Antibody variants against a Roadblock/LC7 domain protein

The target is a Roadblock/LC7 domain-containing protein from Neptunomonas. Its site is mostly helical and rich in lysine, with a few strand and loop residues. All structures and outcomes here are predictions, and none rests on a measurement.

Target sequence: MSKILTKLESLAGTQCSVLYSQGQSAFSTFPVEKSRYAKLAYQAFHHIFKHAHRVNTKYDEAHLQIGNERYICFQVAQECFYISLLPPKSDINKAQKVIRGAHKVLTKLHNSTAPT

Starting antibody Fv: VH: QVQLVQSGAEVKKPGASVKVSCKGSGYTDIILFMHWVRQAPGQRLEWIGEILPFEGSPYYNQKFKGRVTLTVDISASTAYMELSSLRSEDTAVYYCAREFLDPDVGSYVGVWGQGTLVTVSS VL: DVVMTQSPLSLPVTPGEPASISCRSSQSLVNRYGLTYLNWYLQKPGQSPQLLIYGASTRASGVPDRFSGSGSGTDFTLKISRVEAEDVGVYYCMQDLHNPYTFGQGTKVEIK

Predicted starting complex, target first:
Amino acid sequence: MSKILTKLESLAGTQCSVLYSQGQSAFSTFPVEKSRYAKLAYQAFHHIFKHAHRVNTKYDEAHLQIGNERYICFQVAQECFYISLLPPKSDINKAQKVIRGAHKVLTKLHNSTAPT
Amino acid sequence: QVQLVQSGAEVKKPGASVKVSCKGSGYTDIILFMHWVRQAPGQRLEWIGEILPFEGSPYYNQKFKGRVTLTVDISASTAYMELSSLRSEDTAVYYCAREFLDPDVGSYVGVWGQGTLVTVSS
Amino acid sequence: DVVMTQSPLSLPVTPGEPASISCRSSQSLVNRYGLTYLNWYLQKPGQSPQLLIYGASTRASGVPDRFSGSGSGTDFTLKISRVEAEDVGVYYCMQDLHNPYTFGQGTKVEIK
Repeated sequence: MSKILTKLESLAGTQCSVLYSQGQSAFSTFPVEKSRYAKLAYQAFHHIFKHAHRVNTKYDEAHLQIGNERYICFQVAQECFYISLLPPKSDINKAQKVIRGAHKVLTKLHNSTAPT
Repeated sequence: QVQLVQSGAEVKKPGASVKVSCKGSGYTDIILFMHWVRQAPGQRLEWIGEILPFEGSPYYNQKFKGRVTLTVDISASTAYMELSSLRSEDTAVYYCAREFLDPDVGSYVGVWGQGTLVTVSS
Repeated sequence: DVVMTQSPLSLPVTPGEPASISCRSSQSLVNRYGLTYLNWYLQKPGQSPQLLIYGASTRASGVPDRFSGSGSGTDFTLKISRVEAEDVGVYYCMQDLHNPYTFGQGTKVEIK
């Protein structure tokens, strides 16, 4: 599960990432000391998407630049958000393309988190 | 360069099961699905299902759910498709196929095995 | 299930002339990020399918530039600008966005 995220990070040139499924962190490569920042990023992005959709704006991708670090969130499905941390001097365009192109695998990971 | 080599042809009786193998290189790429597709004589191609090798989570065409099982042995670089309760309508060539990812375009099913003929007859 | 409809189902051609195959889907093949999940395959007699085009318009590696794909949404076209003898076989379109993934009926291209 985290190995899939590690592969996507290598292709995208991102540092670490997390898949939030149904409001919970399901798969994460964030180190323990950064897990709080991943949760804060999720809460911020969730708020942004919630407000955007309430005003009938259709955005499925958002970016937060904090100092030299960039967080990108992709809404993969109604209850599924993929958040990546980009290191300084990252190729943002490459990261976006790789992650958008991997939509099907991210959707399948989301579905795998709920086999009750 | 990816190549997929499937097991040989099989002749089975109705009610039996068949397990087709698909050996390839590069099953270490854990984000790419392996697909299974069949083609009955004179018919169109029909998708059976897909599996992520490392995850082991299969996704089936509902038509086959309950009769088909997809598995992968990572250490052997081999994917398997098992179809149970065989009927004469299951006579077909069975293909495995490997997914690829083009970052600019998305994922697609690219390379196919040579096919395995499964004949179901009494 | 997404229905994939090809036209024509049989296409006799003279070498050197163009050919065109249509594929229509019952649902849009475009995902939420604008990517299109429509592939074209050629199955030569006695062989497994080989990929020609993916993403509606991107040629696979090693495919000659006489093959081109176009279309969007639900209507797609494969064109062969100048048919050669080795181009005979059955052409299939496939969608791999909506489960179950589905194929067209096939278009048999043969030399007349």

HC and LC mark the binder's heavy and light chains, each numbered sequentially.

Trial 1 changes LC tyrosine 33 to arginine, and predicted affinity is compromised. This CDR-L1 tyrosine lies against target Phe74, Arg100 and His103 and hydrogen bonds to the Gln75 backbone. The variant has no reliable pose, but losing the ring and placing a positive charge near target Arg100 are plausible costs.

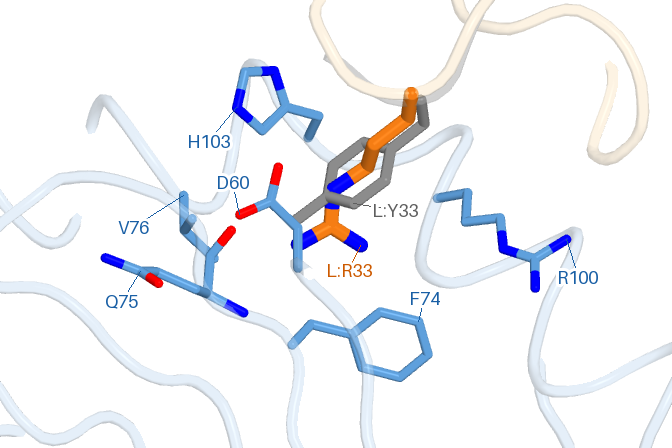
LC tyrosine 33 to arginine, overlaid on the earlier pose near target Phe74, Arg100 and His103, with the old side chain gray, the new orange and the target blue. Here and below, any dashes link polar atoms that lie close in one sampled model; the description keeps to bonds found in a majority of the models.

In trial 2, with LC leucine 35 to threonine, modelled association seems to deteriorate relative to the start. The CDR-L1 leucine rests on target Arg100. Threonine's placement is uncertain, but a shorter, more polar side chain probably covers less of the arginine.

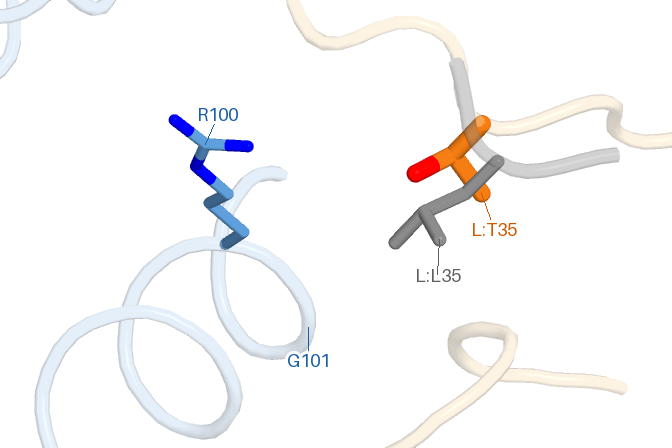
LC leucine 35 to threonine, with target Arg100 and Gly101.

Trial 3 combines HC phenylalanine 33 to aspartate with HC glutamate 50 to aspartate, giving a far worse predicted binder than the start. The phenylalanine contacts target Val105 and Lys108, and the glutamate forms a salt bridge with that lysine. Lost nonpolar surface and a shorter acid could both matter, though no dependable pose confirms either.

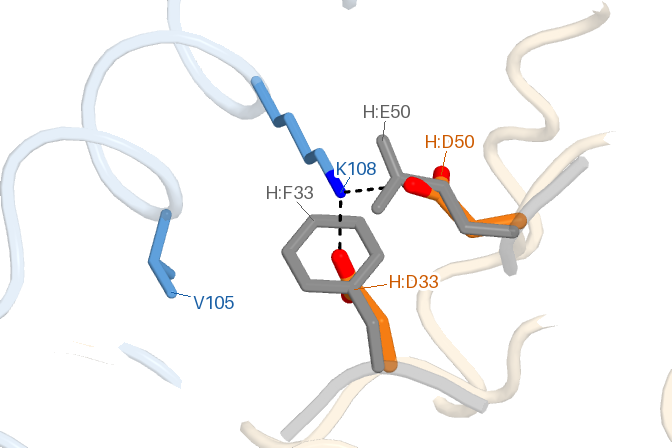
HC phenylalanine 33 and glutamate 50, each changed to aspartate, with target Val105 and Lys108.

If LC tyrosine 33 to arginine and LC aspartate 96 to arginine are built in, as in trial 4, the target is expected to find a looser partner. The CDR-L3 aspartate holds target Lys104 through a salt bridge and a backbone hydrogen bond. The new contacts are unknown. Charge reversal may repel the lysine, but the tyrosine edit is already unfavorable alone.

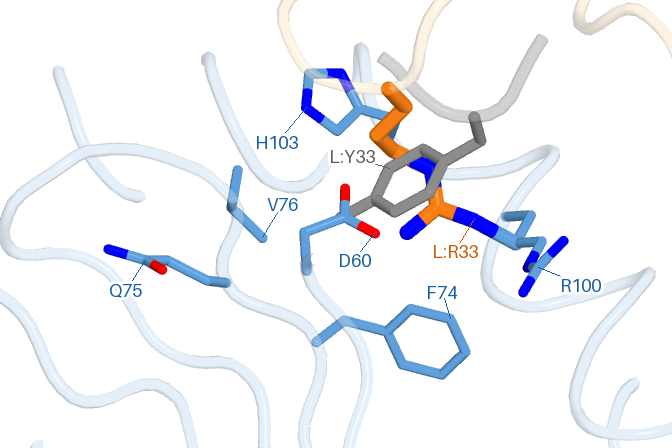
LC tyrosine 33 to arginine, with target Phe74, Arg100 and His103.

Trial 5, LC arginine 32 to glycine, lowers predicted affinity. The arginine pairs with target Asp60, lies against Val76 and His103, and hydrogen bonds to the Val76 backbone. The variant's pose is unresolved, but glycine has no side chain to do this work, which likely explains the loss.

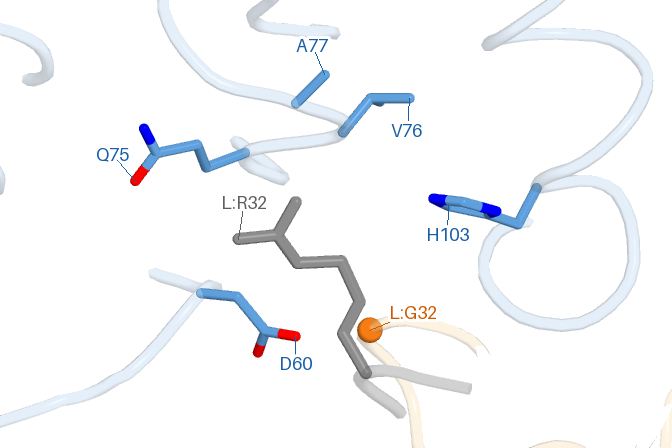
LC arginine 32 to glycine, with target Asp60, Val76 and His103.

With HC serine 107 to aspartate and LC tyrosine 37 to phenylalanine in trial 6, computed association seems to weaken. The serine grazes target Gly101 and Lys104, while the tyrosine leans on that lysine. An acid near lysine looks attractive, but burying a charge can be costly. Without a trustworthy pose or separate variants, neither the added charge nor the lost tyrosine hydroxyl can be blamed.

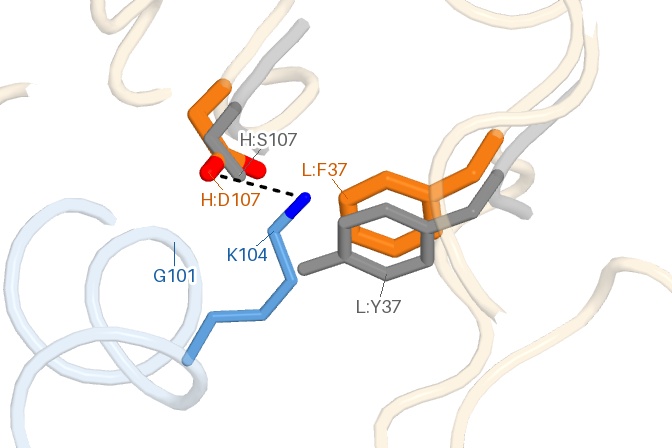
HC serine 107 to aspartate and LC tyrosine 37 to phenylalanine, with target Gly101 and Lys104.

Trial 7, HC glutamate 55 to leucine with LC tyrosine 33 to asparagine, gives a much poorer predicted binder than the start. The glutamate sits against target Met1 and Ile4. Neither replacement is placed reliably. Asparagine probably cannot match the tyrosine's broad contact, though either edit may contribute.

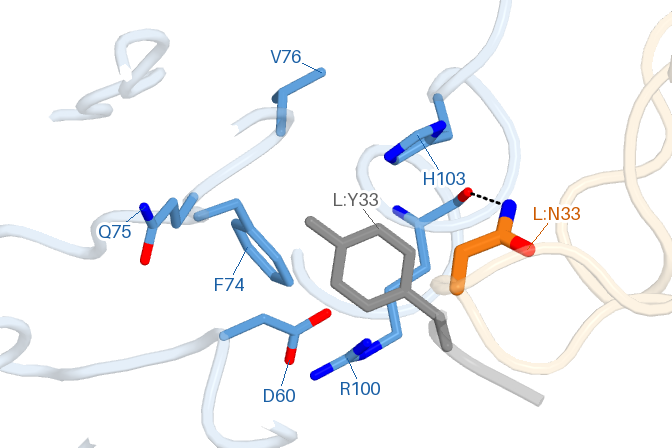
LC tyrosine 33 to asparagine, with target Phe74, Arg100 and His103.

When trial 8 introduces HC tryptophan in place of aspartate 104, the target is predicted to find a looser partner. This CDR-H3 aspartate forms a salt bridge with target Lys97. Where tryptophan settles is unclear, but it cannot supply the charge, so the lost ion pair is a likely cause.

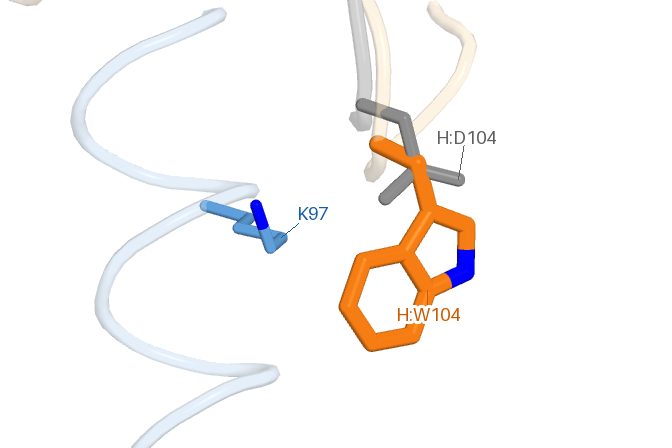
HC aspartate 104 to tryptophan, with target Lys97.

Trial 9 pairs HC glutamate 55 to alanine with LC tyrosine 33 to aspartate, and predicted affinity is severely compromised. The new geometry is uncertain and the effects cannot be separated. As in trial 7, a small polar residue replaces the ring, and any attraction to target Arg100 appears insufficient to rescue the pair.

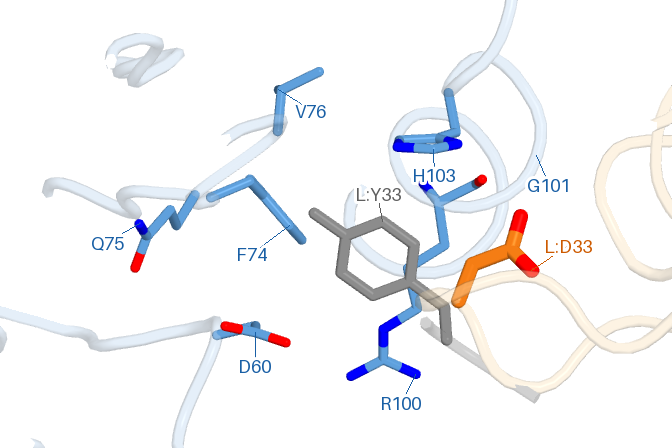
LC tyrosine 33 to aspartate, overlaid on the earlier pose near target Asp60, Arg100 and His103.

In trial 10, with LC tyrosine 33 to histidine, modelled association seems to deteriorate. No firm pose emerges, but the smaller ring may be unable to cover target Phe74, Arg100 and His103 while also reaching the Gln75 backbone.

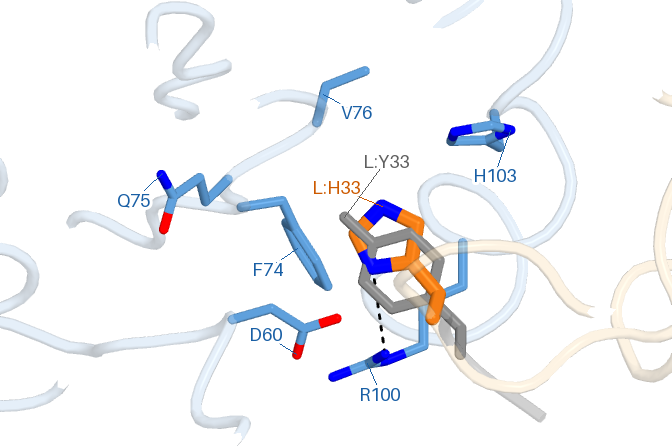
LC tyrosine 33 to histidine, with target Phe74, Gln75, Arg100 and His103.

Trial 11, HC proline 103 to asparagine with LC tyrosine 33 to tryptophan, gives a worse predicted binder than the start, which remains the best design so far. The proline makes a nonpolar contact with target Val98. Asparagine may suit that spot poorly, or tryptophan may be too bulky for the tyrosine's place; the structure is too uncertain to tell.

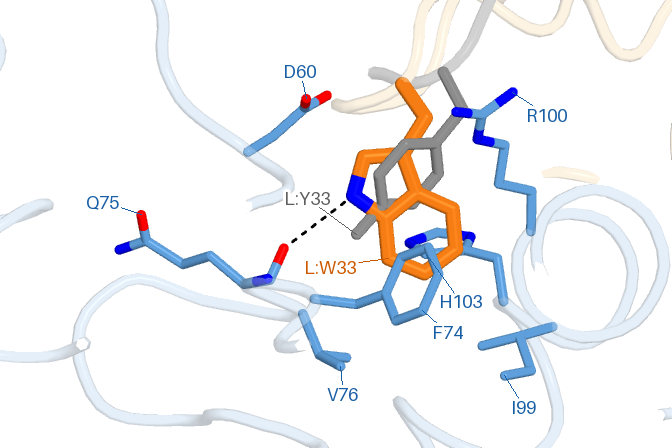
LC tyrosine 33 to tryptophan, with target Phe74, Arg100 and His103.

If HC phenylalanine 54 to glutamate is built in, as in trial 12, the target is expected to find a far tighter partner. The CDR-H2 phenylalanine has no consistent contact, whereas glutamate lies against target Lys3, where an acid plausibly suits the positive charge and the start of a helix. Elsewhere, HC Glu99 gains a salt bridge to target Lys108, HC Glu50 packs against that lysine, and HC Leu101 meets target Ala102. HC Asp29 loses its bridge to target Lys7, and HC Ile30 leaves target Lys3 and Ile4. The edit is carried forward.

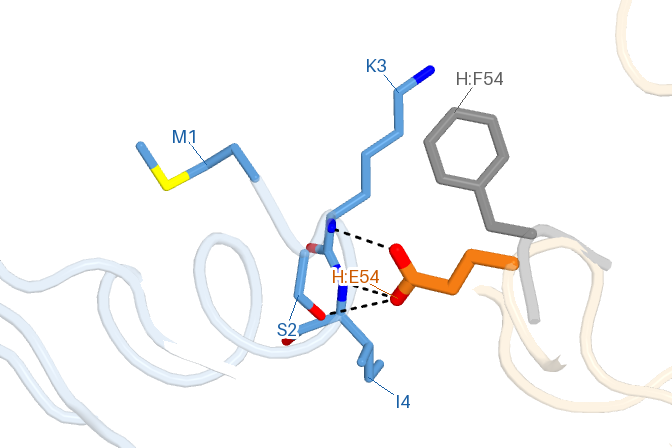
HC phenylalanine 54 to glutamate, with the old binder overlaid on the new pose near target Ser2, Lys3 and Ile4.

Trial 13 changes HC glutamate 55 to serine, and predicted affinity improves. In the best design so far, this glutamate rests on target Ser112, which serine only brushes. The contact of HC Glu54 with target Lys3 disappears, as does a hydrogen bond from LC Tyr101 to target Lys108. These losses do not explain the gain. The serine is kept.

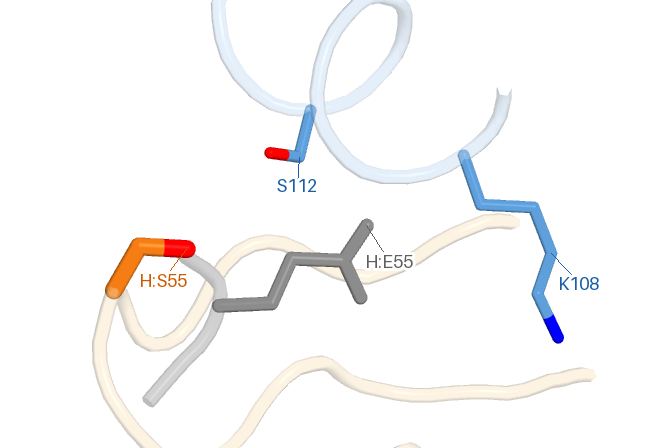
HC glutamate 55 to serine, with target Lys108 and Ser112.

With HC leucine 32 to aspartate and HC glutamate 99 to methionine in trial 14, computed association seems to weaken. The leucine touches target Ile4 and Val105, while aspartate finds no lasting contact. Methionine reaches target Val105 but gives up the salt bridge to Lys108. Either loss could outweigh the restored hydrogen bond from LC Tyr101 to that lysine, and neither edit is kept.

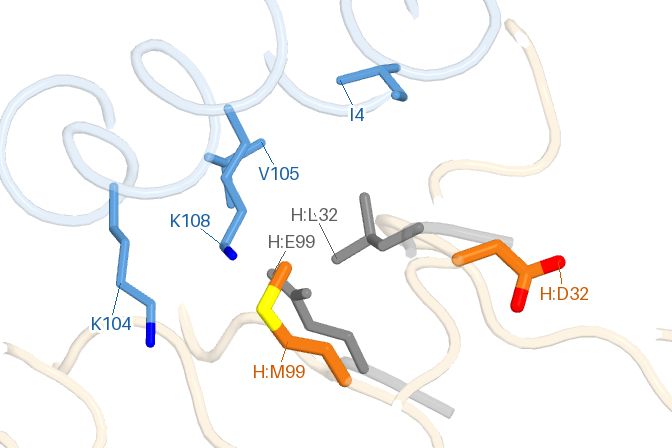
HC leucine 32 to aspartate and HC glutamate 99 to methionine, with target Ile4, Val105 and Lys108.

Trial 15, LC arginine 32 to lysine, is predicted to bind about as well as the best design so far. Lysine preserves the salt bridge to target Asp60 and the contact with His103, suggesting that either long, positive side chain serves. HC Ile31 also gains contact with target Ile4, but the variant is not adopted.

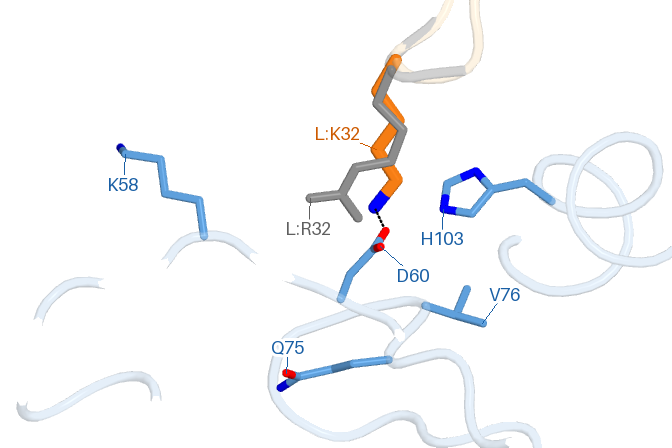
LC arginine 32 to lysine, with target Asp60 and His103.

When trial 16 combines HC phenylalanine 33 to valine with LC arginine 32 to lysine, the target is expected to find a tighter partner. Valine keeps the contact with target Lys108, and the new lysine still pairs with target Asp60 but leaves His103. HC Ile31 now meets target Lys3, and LC Tyr101 regains its hydrogen bond to target Lys108. Since the lysine edit alone is neutral, valine probably supplies the gain, alone or in combination, perhaps by making room around target Lys108. Both edits are kept.

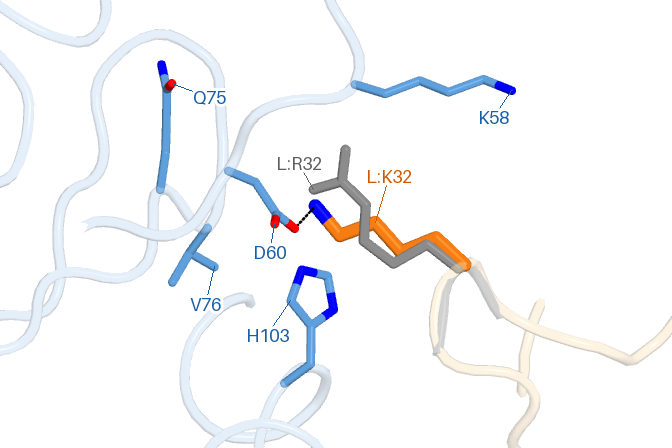
LC arginine 32 to lysine, with target Lys58, Asp60 and His103.

The best design overall comes from trial 16. It carries HC Val33, Glu54 and Ser55 with LC Lys32, has a confidently modelled interface, and is predicted to bind far better than the start.

Its sequence: VH: QVQLVQSGAEVKKPGASVKVSCKGSGYTDIILVMHWVRQAPGQRLEWIGEILPESGSPYYNQKFKGRVTLTVDISASTAYMELSSLRSEDTAVYYCAREFLDPDVGSYVGVWGQGTLVTVSS VL: DVVMTQSPLSLPVTPGEPASISCRSSQSLVNKYGLTYLNWYLQKPGQSPQLLIYGASTRASGVPDRFSGSGSGTDFTLKISRVEAEDVGVYYCMQDLHNPYTFGQGTKVEIK

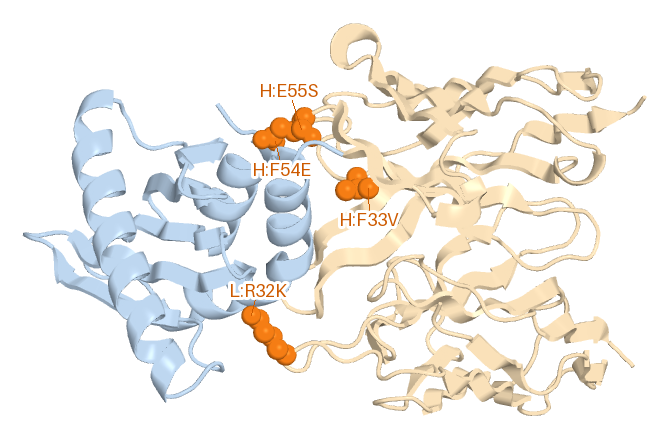
The final complex, with the target pale blue, the binder pale orange and side chains that differ from the start as orange spheres.

The predictions favor well-placed acids facing this target's lysines. In the final model, HC Glu50 and Glu99 pair with target Lys108, HC Asp104 with target Lys97, HC Asp29 with target Lys3, and LC Asp96 with target Lys104. Glutamate is strongly preferred to phenylalanine at HC 54, where it hydrogen bonds to target Ser2 and the backbone of Lys3 and Ile4. Target Asp60 calls for lysine or arginine at LC 32.

Around these charges, the predictions favor tyrosine at LC 33 against target Arg100 and His103, leucine at LC 35, serine at HC 55 and, alongside LC Lys32, valine at HC 33. Nonpolar HC Leu52, Leu101 and Pro103 cover target Ile4, Leu109, Ala102 and Val98. The predictions argue against replacing LC Tyr33, removing the side chains that form the salt bridges, or assuming that an added acid helps wherever a lysine is near.